# A nanobody against a molybdopterin synthase sulfur carrier subunit

Our starting design is a 121-residue nanobody that lays its three CDR loops and part of its framework against the molybdopterin synthase sulfur carrier subunit from Planctomycetota.

The nanobody: QVQLVESGGRLVQTGGSLRLSCAASGDTDSIELVGWFRQAPGKEREFVAAIEWSDGITYYADSVAGRFTISRDNAKNTVALQMNSLKPEDTAIYYCAADTEEDPKRWFAYWGQGTQVTVSS

The target: MEVQVRLFAGFREGRFNRRAVEVPDGSCLGDLFEQLDLPKGRATIRMVNGRHAELDCPLAADDVVAIFPAIAGG

Numbering runs sequentially along each chain, not by an antibody scheme. The binder's Leu33, Phe47, Tyr59 and Phe108 gather around target Phe68. Acidic side chains in CDR2 pair with target Arg6 and Arg18, while CDR3 reaches from target Arg12 to the target's C-terminal tail.

All structures and binding effects here are computed predictions, not laboratory measurements. Each variant is built on the best design so far, the incumbent, and compared with it.

## p.Glu52Gln and p.Arg106Asn

We begin in CDR2, where Glu52 rests against target Phe8 and forms salt bridges with target Arg6 and Arg18. Arg106, in CDR3, only grazes the target. With glutamine and asparagine in their places, predicted binding is reduced. Gln52 still meets Phe8 and hydrogen-bonds to Arg6, but the salt bridges are gone. The missing charge is the likely cause, though the substitutions are not separated.

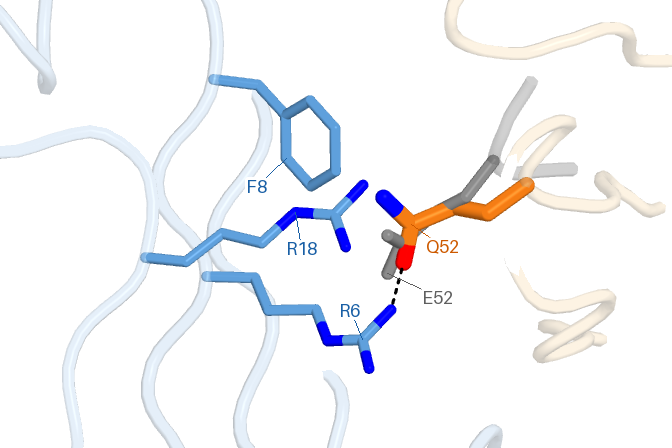
Binder p.Glu52Gln with target Arg6, Phe8 and Arg18; close-ups show the old side chain in gray, the new in orange and target residues in blue. The close-ups each come from a single predicted structure, whose polar contacts are dashed; some don't hold up in repeat predictions, and the text doesn't count them.

## p.Thr100Ser and p.Trp107Tyr

Both substitutions shrink CDR3 side chains. Thr100 hydrogen-bonds through its backbone to target Arg12, and Trp107 lies along target Pro69, Ile71, Ala72 and Gly73. The modelled interface improves, and this becomes the incumbent. Ser100 keeps the backbone bond, Tyr107 touches the target only lightly, and binder Pro104 now meets target Glu13. The loop may settle more comfortably, but we cannot credit either substitution alone.

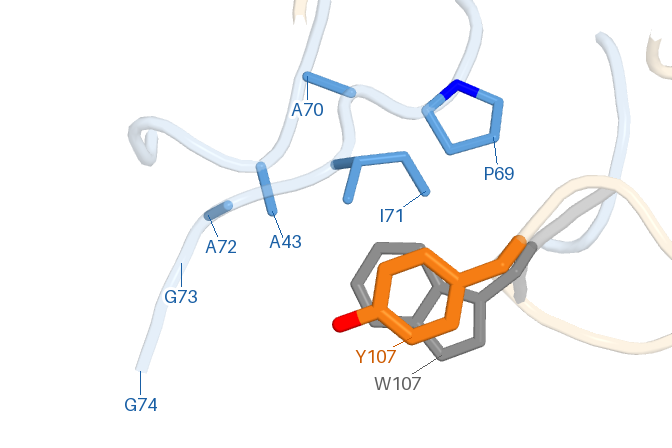
Binder p.Trp107Tyr beside the target stretch from Pro69 to Gly74.

## p.Glu32Arg and p.Ala50Ile

In the incumbent, Glu32 of CDR1 contacts target Phe8 and pairs with target Arg18, while Ala50 of CDR2 just reaches target Phe68. Predicted binding is much weaker with this pair. Arg32 sits near target Arg12, positive against positive. Ile50 contacts Phe68, but binder Leu33 and Phe47 lose their hold on that ring. Repulsion and crowding may both contribute.

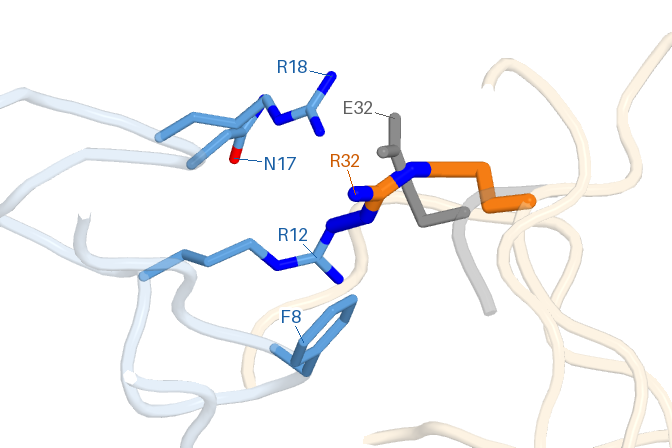
Binder p.Glu32Arg among target Phe8, Arg12, Asn17 and Arg18.

## p.Glu52Ser and p.Phe108Tyr

We return to Glu52, the partner of target Arg6 and Arg18, and also add a hydroxyl to CDR3's Phe108, which sits against target Phe68 and Pro69. The modelled interface deteriorates sharply. Ser52 makes no lasting contact. Tyr108 hydrogen-bonds to the backbone of Pro69 but leaves Phe68. That new bond probably cannot repay the lost salt bridges and aromatic contact.

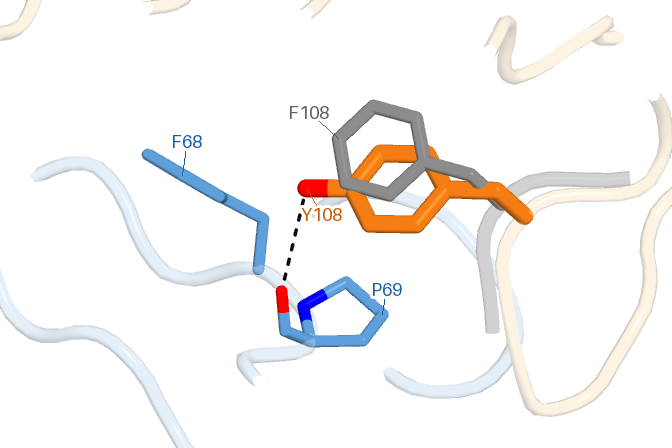
Binder p.Phe108Tyr with target Phe68 and Pro69.

## p.Phe108Leu

Now Phe108 changes alone, its ring against target Phe68 and Pro69 replaced by a branched hydrocarbon. Predicted binding is weaker. Leu108 merely brushes target Ala9 and Pro69, and contacts slip elsewhere, including that of binder Pro104 with target Glu13. Being hydrophobic seems insufficient here; the site appears to need the ring's reach and flat face.

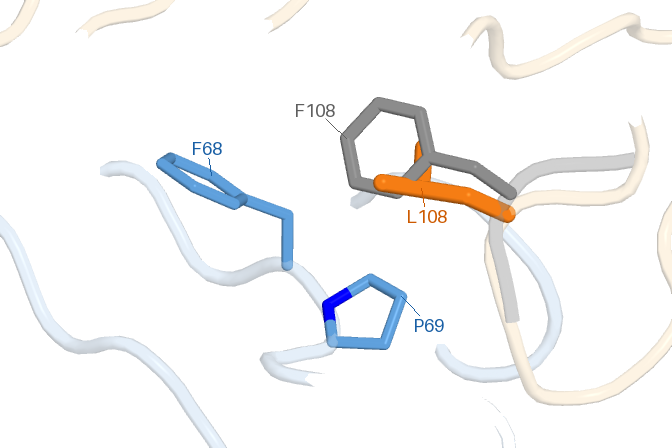
Binder p.Phe108Leu beside target Phe68 and Pro69.

## p.Lys105Arg

Lys105, in CDR3, shares a backbone-to-backbone hydrogen bond with target Gly10. With arginine there, predicted binding is essentially unchanged, and the incumbent stays. The bond persists, as we might expect of a contact that uses no side chain.

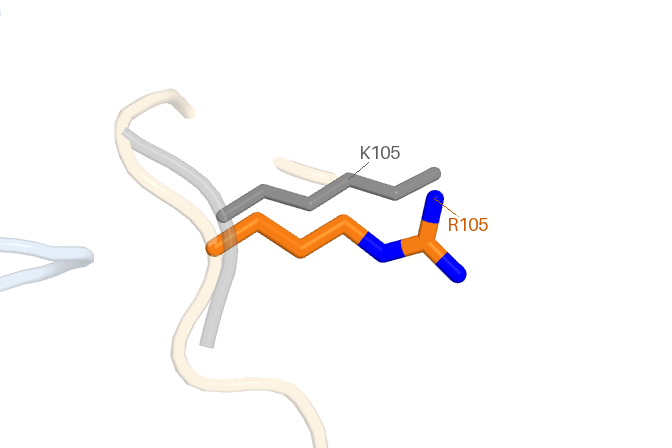
Binder p.Lys105Arg, with no target residue near enough to draw.

## p.Asp99Val

Asp99 of CDR3 nestles against target Phe8 and Ala9, hydrogen-bonds to the Ala9 backbone and forms a salt bridge with target Arg12. Valine reduces predicted binding. It still touches Ala9 but can make neither polar interaction, and binder Ser100 loses its bond to Arg12. Binder Glu32 switches from target Arg18 to Arg12, apparently without making up the difference.

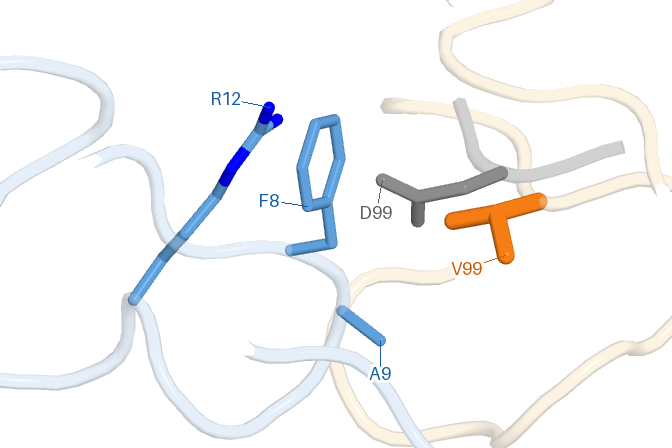
Binder p.Asp99Val with target Phe8, Ala9 and Arg12.

## p.Glu101Gln

This substitution neutralizes Glu101, a CDR3 residue in light contact with target Arg12 and Asn17. The modelled interface holds about level, so we keep the incumbent. Gln101 skims the same residues, and binder Arg45 picks up target Ala72. An acid that is merely near an arginine seems to contribute little.

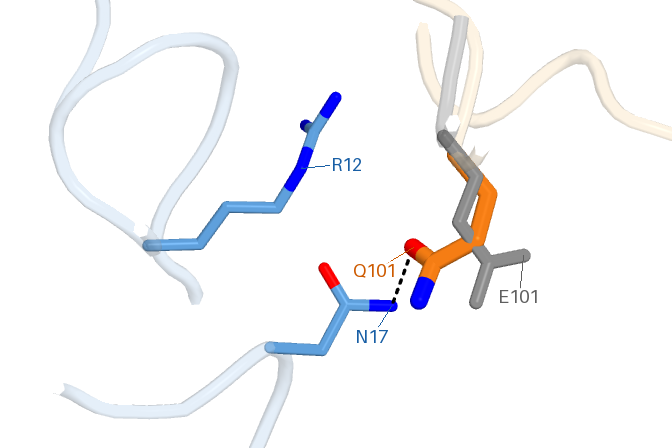
Binder p.Glu101Gln near target Arg12 and Asn17.

## p.Ile57Phe

Ile57, in CDR2, makes only glancing contact with target Arg6. With phenylalanine, predicted binding is stronger, and we carry the substitution forward. The ring rests on target Asn49 and Val64, probably covering surface that isoleucine cannot reach. The gain comes even though binder Glu32 loses its salt bridge to target Arg18.

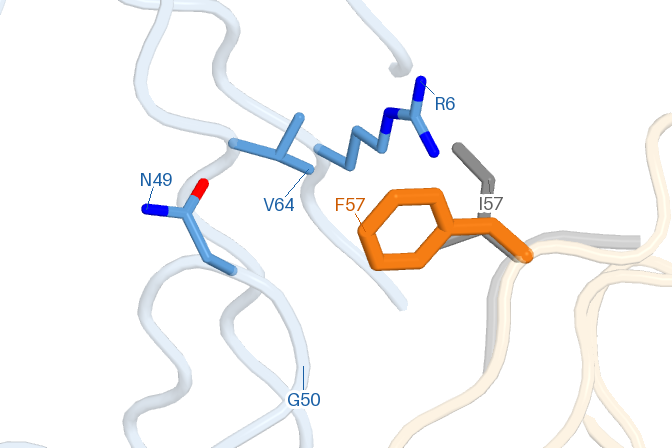
Binder p.Ile57Phe among target Arg6, Asn49, Gly50 and Val64.

## p.Asp99Glu and p.Tyr107Phe

Here we lengthen Asp99, which engages target Phe8, Ala9 and Arg12, and remove the hydroxyl of Tyr107, now lying along target Ile71 to Gly73. The modelled interface deteriorates. Glu99 keeps only the Arg12 salt bridge. Phe107 shifts onto target Phe8, Ala9, Phe68 and Pro69, while binder Leu33 and Tyr59 lose Phe68. The longer acid may fit poorly, or the relocated ring may displace its neighbours.

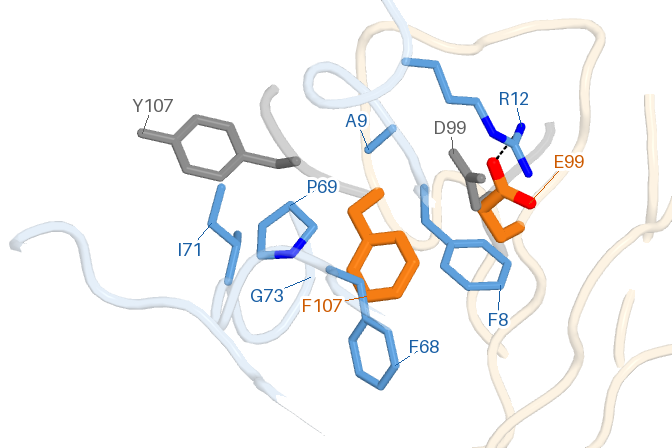
Binder p.Asp99Glu and p.Tyr107Phe with target Phe8, Ala9, Arg12, Phe68, Pro69, Ile71 and Gly73.

## p.Ser54Phe and p.Pro104Ser

Ser54 of CDR2 hydrogen-bonds to target Arg18, and Pro104 of CDR3 now sits loosely by target Ala9, Gly10 and Arg12. Predicted binding is improved, giving us a new incumbent. Phe54 finds no stable partner, whereas Ser104 hydrogen-bonds to target Arg12 and Glu13. Those bonds offer a plausible explanation, although neither substitution is tested alone.

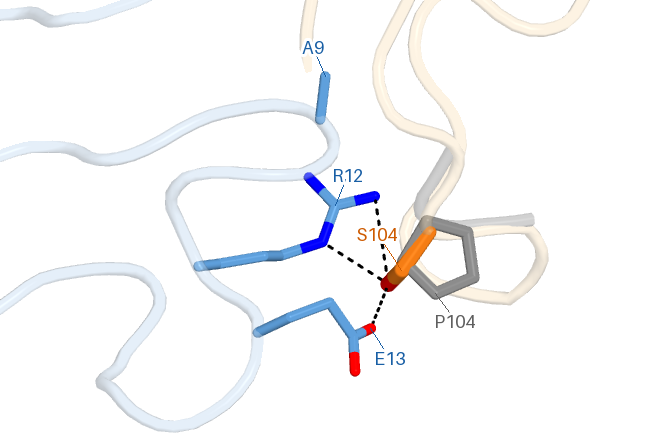
Binder p.Pro104Ser beside target Ala9, Arg12 and Glu13.

## p.Glu32Asp and p.Asp103Val

Glu32 leans on target Phe8, and Asp103, in CDR3, hardly reaches target Arg12. Shortening the first and making the second nonpolar leaves predicted binding about the same, so neither is kept. Asp32 retains Phe8 and pairs with Arg12, which also bonds to the Val103 backbone. But binder Ser104 loses its bond to Arg12, so the arginine may simply be trading partners.

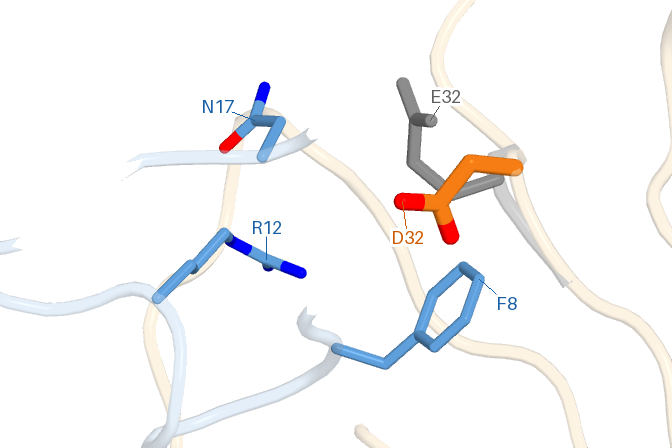
Binder p.Glu32Asp with target Phe8, Arg12 and Asn17.

## p.Asp55Asn and p.Tyr59Leu

Both positions lie in CDR2. Asp55 forms salt bridges with target Arg6 and Arg18, and Tyr59 spreads over target Met47, Gly50, Ala66 and Phe68. Predicted binding is greatly reduced. The nanobody can no longer be placed reliably, so we have no new contacts to read. Losing a charge and a broad ring together plausibly undermines the site, but their shares are unknown.

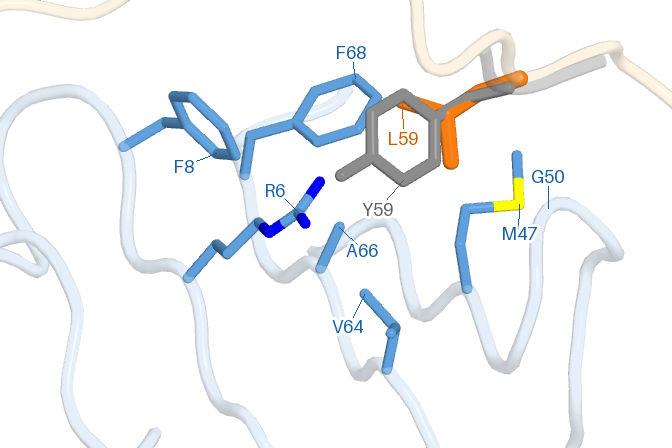
Binder p.Tyr59Leu with target residues including Met47, Gly50, Ala66 and Phe68.

## p.Glu32Asp and p.Lys105Ser

This variant shortens both Glu32, beside target Phe8, and Lys105, whose backbone bonds to target Gly10. Predicted binding is effectively unchanged, and the incumbent stands. Ser105 preserves the backbone bond. Target Arg12 gains binder Asp32 and the Asp103 backbone as partners, while binder Ser104 loses its Arg12 bond and its close fit against target Glu13. These shifts seem to cancel.

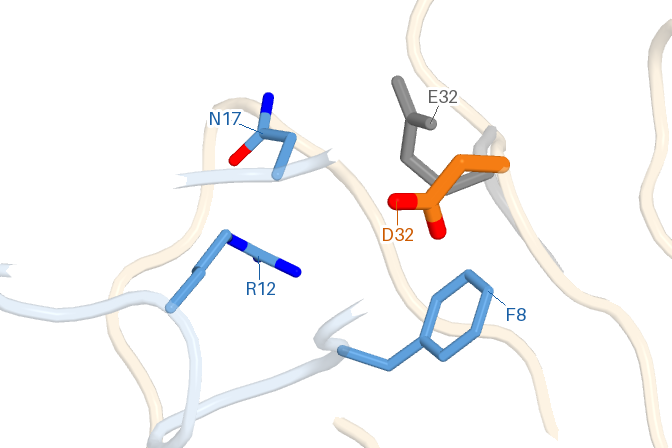
Binder p.Glu32Asp near target Phe8, Arg12 and Asn17.

## p.Leu33Phe

Leu33, in CDR1, touches both Phe8 and Phe68 of the target. When it becomes aromatic too, predicted binding is weaker. Phe33 reaches both rings, but binder Glu32 loses Phe8 and binder Tyr59 loses Phe68. The likely lesson is that extra bulk in a filled space pushes neighbours away.

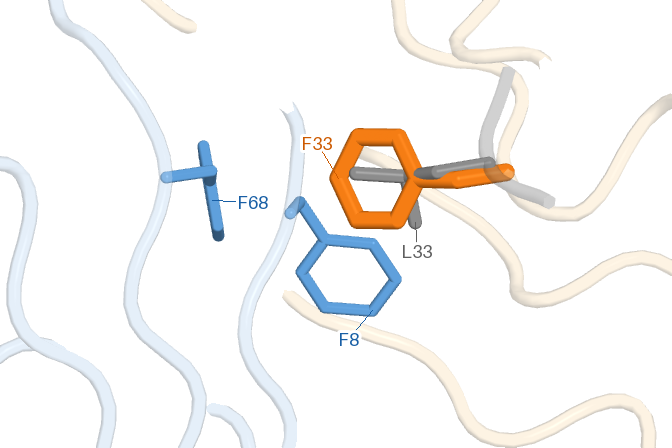
Binder p.Leu33Phe with target Phe8 and Phe68.

## p.Glu32Asp and p.Arg106Thr

Glu32, against target Phe8, now changes alongside Arg106, which skims target Ala9, Gly10 and Pro69. The modelled interface neither improves nor deteriorates appreciably, and we keep the incumbent. Thr106 is just as peripheral as the arginine. Target Arg12 again takes up binder Asp32 and Asp103 while releasing binder Ser104, apparently an even exchange.

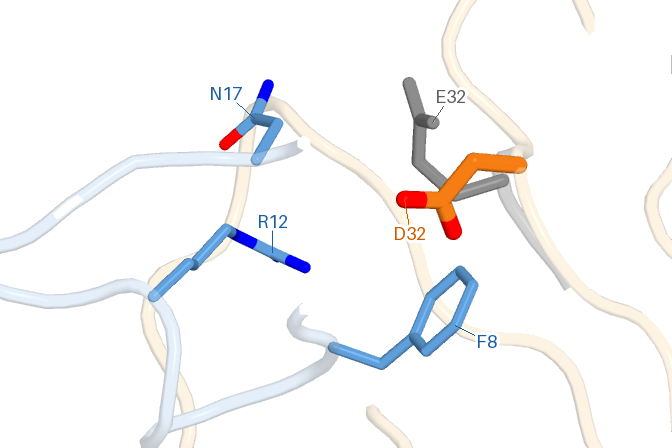
Binder p.Glu32Asp beside target Phe8, Arg12 and Asn17.

## p.Lys105Ser and p.Arg106Thr

What if CDR3 gives up both of these positive charges? Lys105 holds target Gly10 through its backbone, and Arg106 has only faint contacts nearby. Predicted binding stays about where it is, as does the incumbent. Ser105 keeps the bond, Thr106 remains marginal, and target Arg12 swaps binder Ser104 for the Asp103 backbone. Neither charge appears necessary.

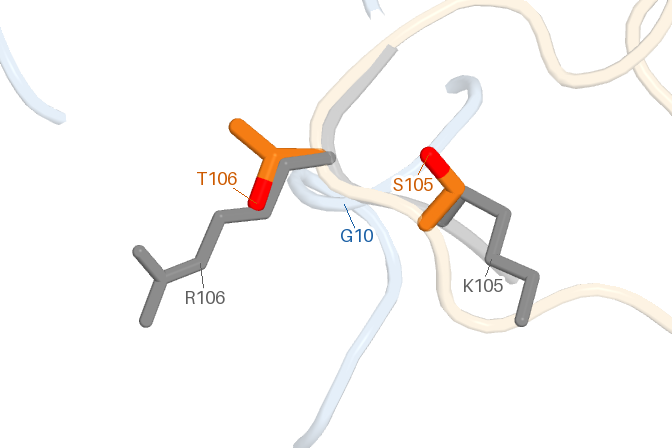
Binder p.Lys105Ser and p.Arg106Thr near target Gly10.

## p.Asp103Val and p.Arg106Thr

Asp103 sits at the fringe of target Arg12, and Arg106 at the fringe of target Ala9, Gly10 and Pro69. With both neutralized, predicted binding is practically unchanged, and the variant is not adopted. Val103 makes a backbone hydrogen bond to Arg12, and Thr106 brushes Gly10 and Pro69. These side chains probably bear little of the load.

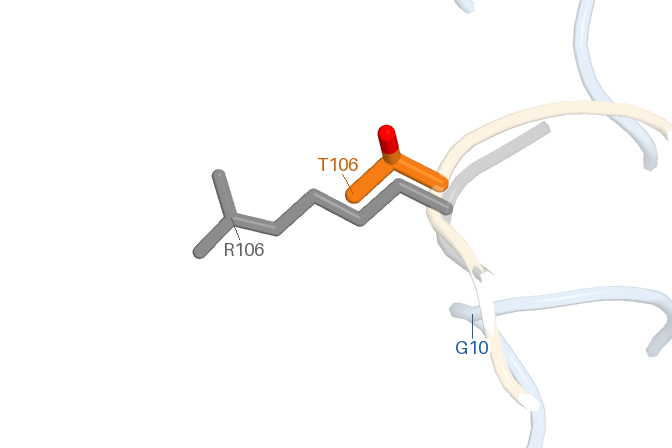
Binder p.Arg106Thr beside target Gly10.

## The resulting design and what the target wants

The best design overall carries p.Ser54Phe, p.Ile57Phe, p.Thr100Ser, p.Pro104Ser and p.Trp107Tyr. Its predicted binding is much stronger than that of the starting design, and its interface is modelled with confidence.

Its sequence: QVQLVESGGRLVQTGGSLRLSCAASGDTDSIELVGWFRQAPGKEREFVAAIEWFDGFTYYADSVAGRFTISRDNAKNTVALQMNSLKPEDTAIYYCAADSEEDSKRYFAYWGQGTQVTVSS

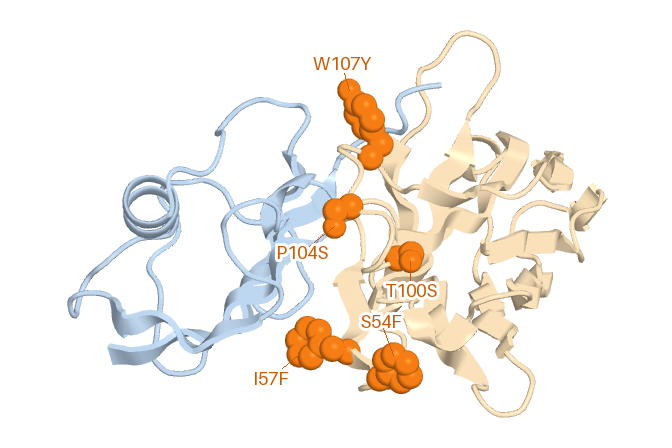
The whole final complex, with the target in pale blue, the binder in pale orange and side chains that differ from the start as orange spheres.

The predictions favor a closely fitted hydrophobic centre around target Phe68, built from binder Leu33, Phe47, Tyr59 and Phe108. They prefer leucine to phenylalanine at 33, and the reverse at 108. An added ring pays at binder position 57, where it reaches target Asn49 and Val64.

Around that centre, they favor acids facing the target's arginines: Glu52 and Asp55 for Arg6 and Arg18, and the short Asp99 for Arg12 and the target's Ala9 backbone. In CDR3, they favor Ser100 together with Tyr107, and a small polar Ser104, introduced with Phe54. The evidence for these residues, as for 52 and 55, comes from paired substitutions. Binder positions 101, 103, 105 and 106 tolerate the replacements tried, and 32 accepts either acid.

The predictions argue against neutralizing the acids that form salt bridges, putting a positive charge at binder position 32 near target Arg12, or either stripping or crowding the contacts around target Phe68. They favor new contacts that leave this central fit intact.